Designing a minibinder for bacterial ribosomal protein bL17

The target was the bacterial large ribosomal subunit protein bL17.

Target sequence: MGRKLGRSSAQRNALRRTLITQLIEKERIETTEAKAKFVRADAEKLITLAKRGLSARENEPEATATARAVHARRLIAARLNDPEVVKKLFDTIAPRYDKRAGGYTRILKLGRRLGDAAEMVLLEMVEE

Starting binder sequence: MDRLIRLIRAAARYKRNPTPENRAAFRRALREAGLDPDEWADRIYEQVKAMSEEEIEEQIRDLQ

This is the structural model for those sequences.
Amino acid sequence: MGRKLGRSSAQRNALRRTLITQLIEKERIETTEAKAKFVRADAEKLITLAKRGLSARENEPEATATARAVHARRLIAARLNDPEVVKKLFDTIAPRYDKRAGGYTRILKLGRRLGDAAEMVLLEMVEE
Amino acid sequence: MDRLIRLIRAAARYKRNPTPENRAAFRRALREAGLDPDEWADRIYEQVKAMSEEEIEEQIRDLQ
Repeated sequence: MGRKLGRSSAQRNALRRTLITQLIEKERIETTEAKAKFVRADAEKLITLAKRGLSARENEPEATATARAVHARRLIAARLNDPEVVKKLFDTIAPRYDKRAGGYTRILKLGRRLGDAAEMVLLEMVEE
Repeated sequence: MDRLIRLIRAAARYKRNPTPENRAAFRRALREAGLDPDEWADRIYEQVKAMSEEEIEEQIRDLQ
């Protein structure tokens, strides 16, 4: 499937990066169900990582907390295409879910587009 | 209750009983979910119409 269709792991990773970045930036994207499921998993991992970097400030000395937050930010920046989106993840998204233990995204089924078998979905960030 | 669950329930109610009151409730649920009714109402209604009651309940469970 992949090689016959001209798609490489680098191309799949670039698509994945773009979609994750768009989800965090726009908080709601329309995509295929298959793409939504893998983007969802990666996006939620990044949210959890940002939350852990932020929580270090409450539980560790200032220098250690800063180092852990910088490390988390560096790991997240490696997975996203846009530094402003990394900033949003730390400043807005992760604090929003401080009291939530997971499940930061939702999938709403939109039905199939014409002619192809692909299920379309709305992938969005949950409000709480 | 989750805003998407409210939306799906309102759409299902409108599907089962297409009154002006239920249409207004469905469009209100769209706005509460952050979806412009003029952009989204037809598409979401058509999806819910195509779903069985079992499929609707499954989507609600998945949103919980």

All structures and outcomes described here were predicted computationally, and none was tested by experiment.

1. The first design tried L63T in the binder, and predicted binding to the target dropped. In the starting design, L63 in helix 4 lay against the target's R106, whereas the threonine variant could not be placed reliably on the target. Threonine is shorter, more polar and less suited to a helix, so it may have covered the arginine's aliphatic stem less well. The starting design remained the running best.

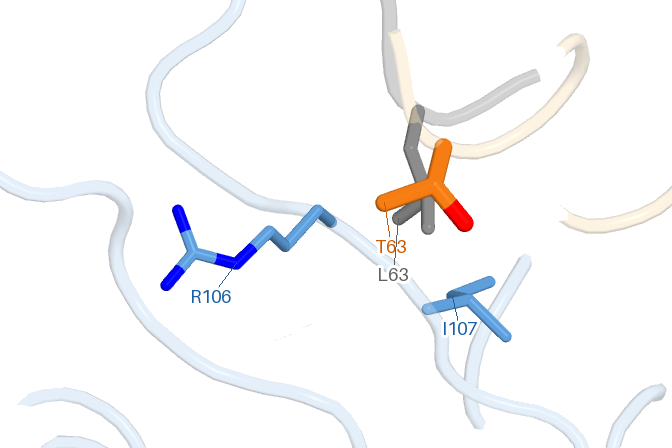
L63T beside target R106 and I107, with the old side chain in gray, the new one in orange and target residues in blue. Dashes in these pictures mark polar contacts in a single prediction; the text goes by what most predictions agree on, which may be fewer bonds.

2. The effect of L4Y on predicted binding was about neutral. Binder L4, in helix 1, rested on target R106; tyrosine also reached target I107, L108 and E124 and formed a hydrogen bond with E124. The site evidently had room for an aromatic ring, but the wider contact brought no clear advantage, and leucine was retained.

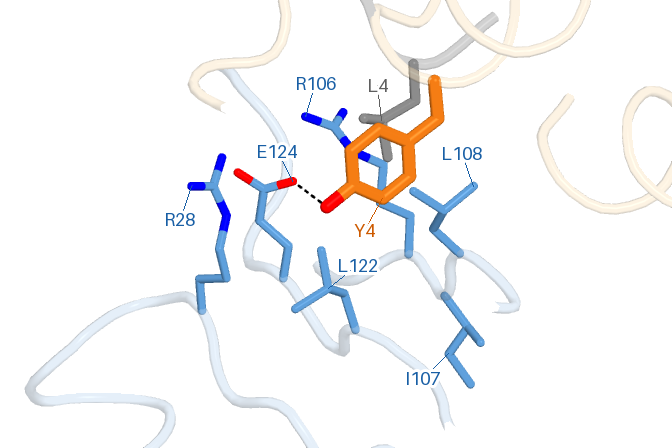
L4Y with target R106, I107, L108 and E124.

3. With Q59D introduced, the modelled affinity of the binder fell. Q59, in helix 4, had packed against target K109, and no dependable binding mode emerged for the aspartate variant. An acid might seem a natural partner for lysine, but the result suggested that a shorter, charged side chain could not stand in for the neutral amide. The mutation was discarded.

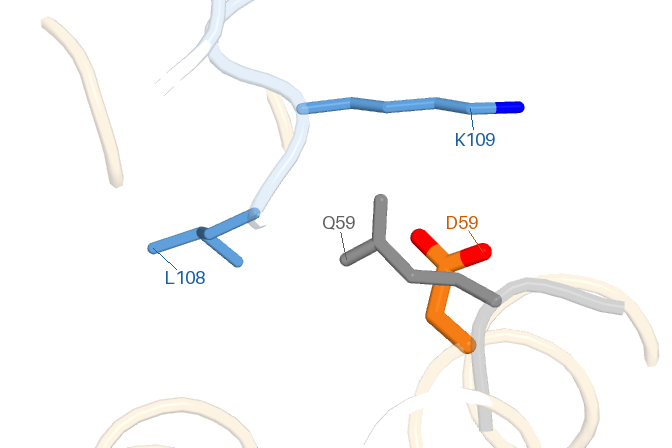
Q59D with target L108 and K109.

4. The next design tried Q59I, and computed binding dropped sharply. Where glutamine had met target K109, isoleucine left the arrangement of the complex uncertain. Taken with the aspartate result, this pointed to a need for glutamine's particular combination of reach and uncharged polarity. The running best did not change.

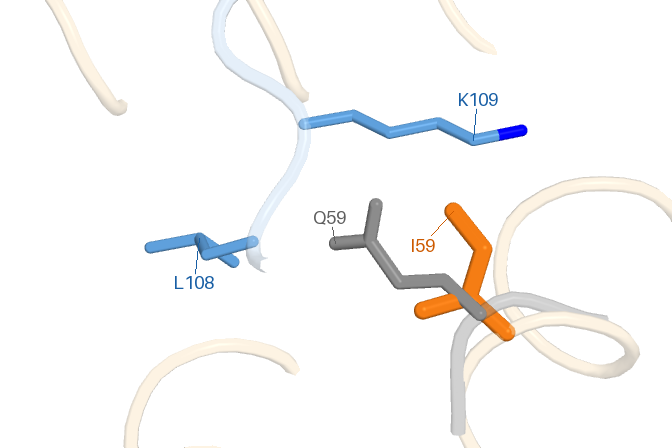
Q59I, overlaid on the earlier design's pose, with target L108 and K109.

5. The effect of R43Q on predicted binding was positive. Binder R43, in helix 3, had formed a salt bridge with target E30 and leaned on L110. Glutamine instead hydrogen-bonded to the target backbone at L110 and G111 and lay along G111, R112 and R113. A neutral amide plausibly suited this stretch because it could engage the backbone without bringing positive charge toward the target's arginines. Elsewhere, binder I44 and Q47 gained packing against target L110 and G111, respectively, while binder G34 and L35 lost their contacts with target R28, and binder R3 came near the similarly charged target R106. This design became the running best.

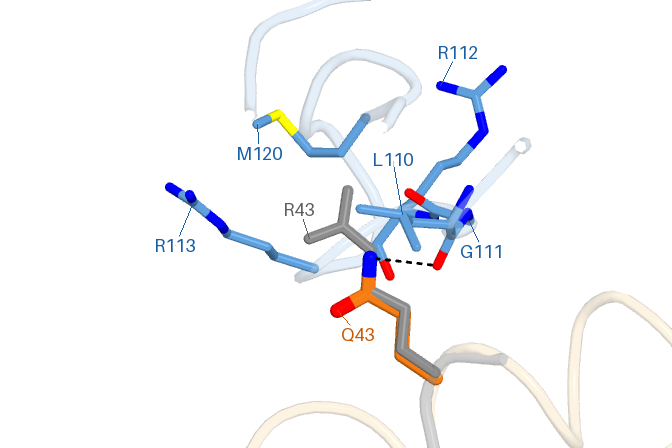
R43Q, with the old binder overlaid on the new pose, beside target L110, G111, R112 and R113.

6. With W40R added to the R43Q design, predicted affinity held roughly steady. Binder W40, in helix 3, had covered target E30 and L110, and arginine replaced that packing with a salt bridge to E30. The ion pair may have offset the lost nonpolar contact. Tryptophan was kept.

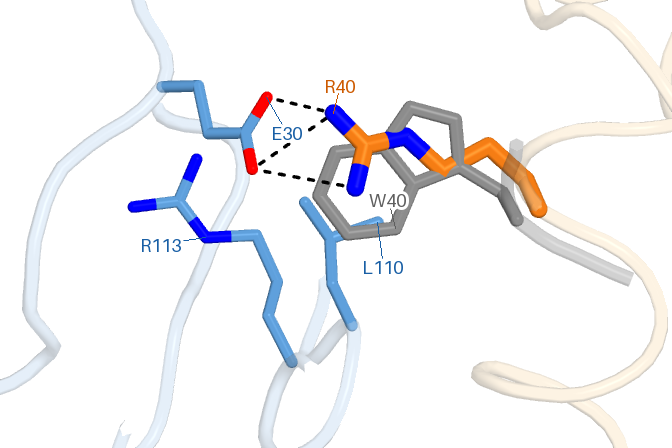
W40R with target E30, L110 and R113.

7. When L4D was tried, modelled binding dropped steeply. In the running best, binder L4 sat against target R106, L108 and E124; with aspartate, the binder had no well-defined position. A likely explanation was that the mutation removed hydrophobic cover from L108 and put a negative charge beside E124. It was not carried forward.

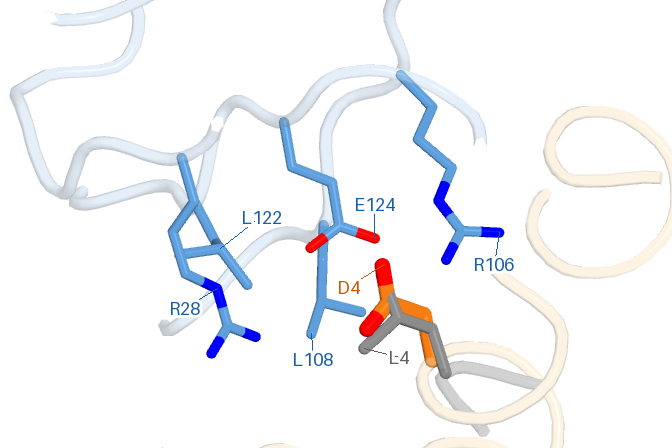
L4D, overlaid on the earlier design's pose, with target R106, L108 and E124.

8. The effect of Q43F on computed binding was strongly negative. Binder Q43 had hydrogen-bonded to the backbone of target L110 and G111, and the phenylalanine variant yielded no trustworthy complex. Removing the original arginine's charge was therefore apparently not enough: the site seemed to prefer a slender polar group to a bulky ring unable to make those bonds. Q43 stayed.

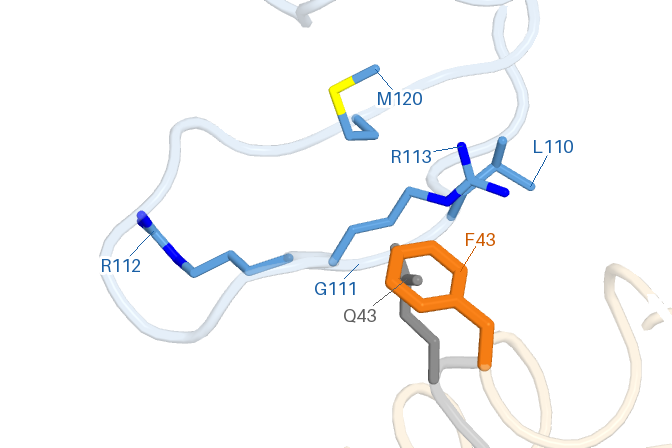
Q43F with target L110, G111, R112 and R113.

9. With L4I introduced, predicted affinity fell markedly. Leucine had fitted against target R106, L108 and E124, yet its isomer gave no reliable placement. Since tyrosine had been tolerated here, albeit in the starting design, shape probably mattered as well as hydrophobicity. Isoleucine branches next to the backbone, which may have hindered packing or destabilized helix 1. The running best kept L4.

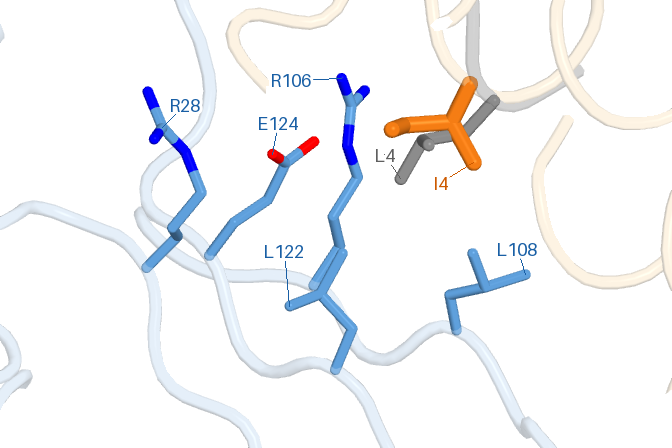
L4I with target R106, L108, L122 and E124.

10. A further design tried D2P, and expected binding dropped. Binder D2, in the loop preceding helix 1, had formed a salt bridge with target R106, while the proline variant's contacts could not be established. Proline cannot supply that negative charge and also restricts the backbone, and either change could have contributed. Aspartate was retained.

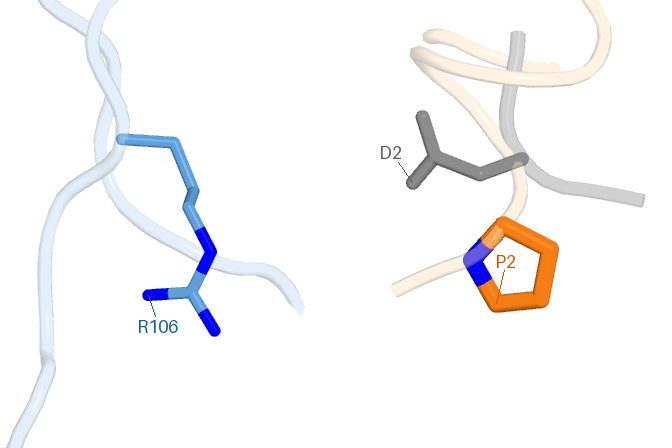
D2P with target R106.

11. The effect of I8V on modelled binding was positive. Binder I8, in helix 1, had packed against target L108, which the smaller valine only grazed. The contacts did not explain why a reduced interaction helped. I8V was carried forward alongside R43Q in the new running best.

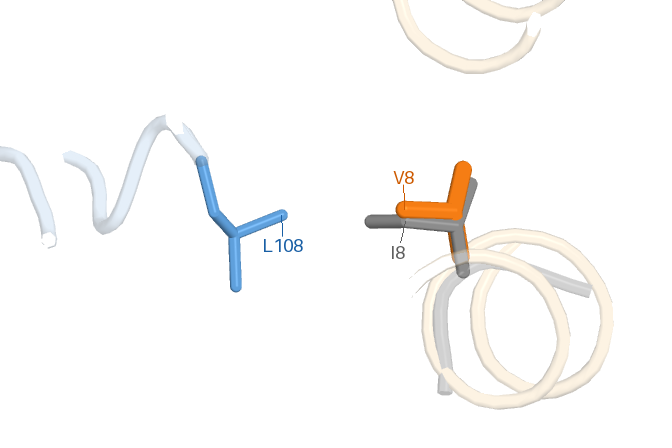
I8V with target L108.

12. With W40R introduced into this background, computed affinity again held about steady. Tryptophan's packing against target E30 and L110 gave way to a salt bridge with E30, and this time the new arginine also lay near the positive charge of target R113. Gains and losses seemed to cancel, and the running best was unchanged.

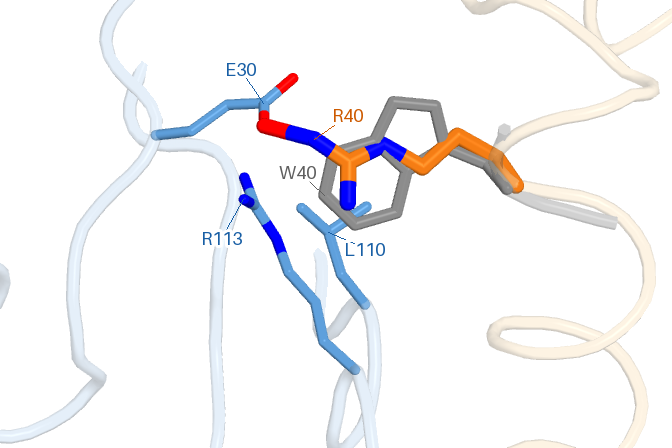
W40R beside target E30, L110 and R113.

13. When Q59E was tried, predicted binding dropped sharply. Binder Q59 had both packed against target K109 and hydrogen-bonded to its backbone. Glutamate kept a backbone hydrogen bond but lost the packing, while binder Q47 gained bonds to the backbone of target K109 and G111. These modest changes did not account for so large a loss. One possibility, consistent with Q59D and Q59I, was that the site favored an amide that could donate as well as accept hydrogen bonds. Glutamine was kept.

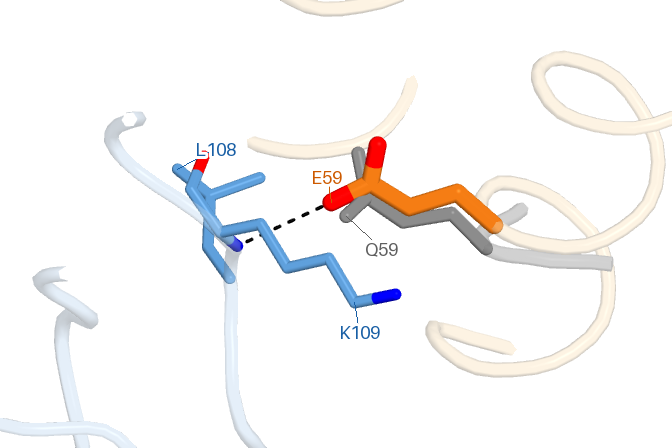
Q59E with target L108 and K109.

14. The effect of Q64Y on expected binding was negative. Q64, the binder's C-terminal residue, had only brushed target R100, and tyrosine made no consistent contact with the target. Elsewhere, binder E39 gained a salt bridge with target R113, binder W40 packed against the same arginine, and binder Q59 hydrogen-bonded to the backbone of target I107. These apparently favorable additions left the decline unexplained. The mutation was set aside.

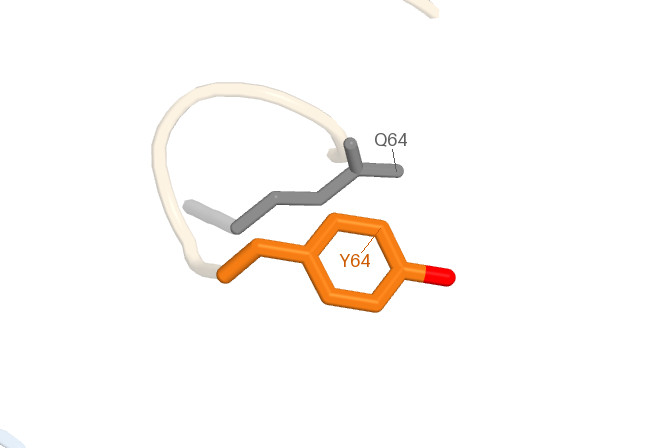
Q64Y, with no target residue near enough to be drawn.

15. With I44F introduced, the predicted affinity of the binder rose. I44, in helix 3, had contacted target L110, whereas phenylalanine spanned both L108 and L110. Binder W40 also gained contact with target M120, and binder Q47 formed a hydrogen bond to the backbone of target K109. Alternate residues of a strand point the same way, so the two leucines probably offered a continuous hydrophobic patch that the ring covered more fully. This design became the running best.

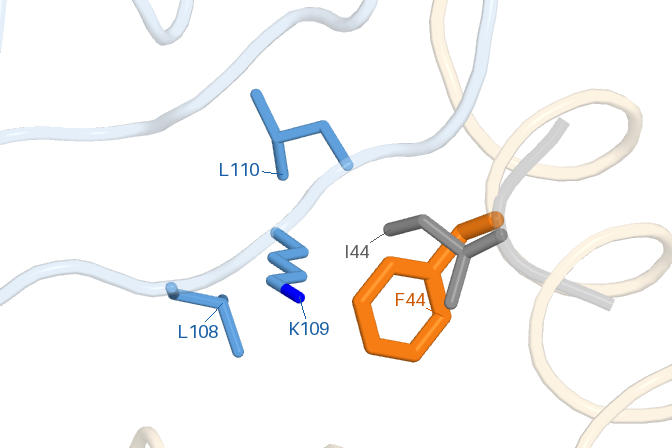
I44F with target L108, K109 and L110.

16. W40R was tried in the F44 design, and modelled binding stayed about level. Tryptophan now lay against target E30, L110 and M120, and arginine again exchanged this packing for a salt bridge to E30. A close approach between binder E39 and target E30, both negative, also disappeared. Better electrostatics may have compensated for the lost packing, and W40 was retained.

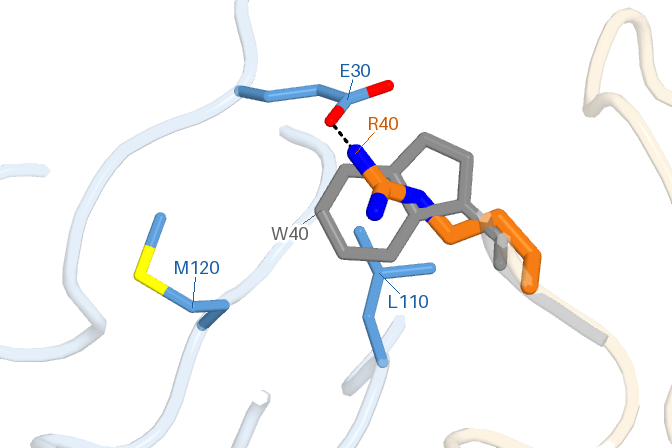
W40R with target E30, L110 and M120.

The best design overall combined I8V, R43Q and I44F, and was predicted to bind far better than the starting design, with a confidently modelled interface.

Final binder sequence: MDRLIRLVRAAARYKRNPTPENRAAFRRALREAGLDPDEWADQFYEQVKAMSEEEIEEQIRDLQ

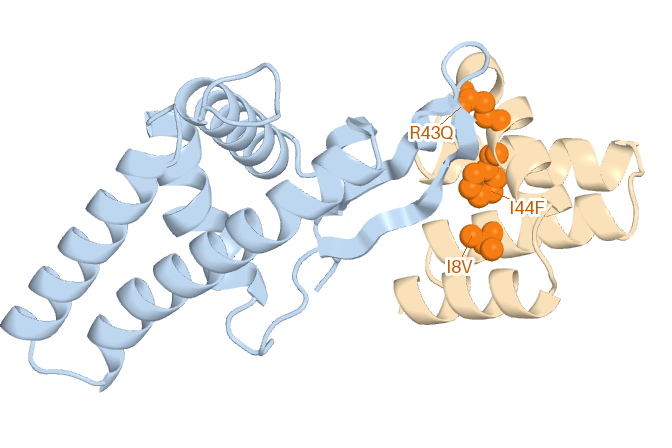
The final complex, with the target in pale blue, the binder in pale orange and the side chains changed by I8V, R43Q and I44F as orange spheres.

Taken together, the predictions favored a binder that covered the target's strand residues from R106 to R113, matching exposed leucines with nonpolar groups and exposed backbone with neutral amides. Binder L4, F44 and L63 converged on target L108, while binder F44 and W40 covered target L110. Phenylalanine was preferred to isoleucine at binder position 44, and valine to isoleucine at position 8. Position 4 accepted leucine or tyrosine, and position 40 could either pack through tryptophan or pair with target E30 through arginine.

Among the binder's polar residues, the predictions favored glutamine at positions 43 and 59. In the final complex, Q43 lay against target R112 and R113, Q59 bonded to the target backbone at I107 and K109, and Q47, which was never varied, did so at K109 and G111. Binder D2 formed a salt bridge with target R106, and binder R3, also untested, paired with target E124 and E127. The changes to avoid in the binder, according to the predictions, were replacement of L4 by aspartate or isoleucine, of Q59 by an acid or isoleucine, of Q43 by phenylalanine, of L63 by threonine, of D2 by proline and of Q64 by tyrosine.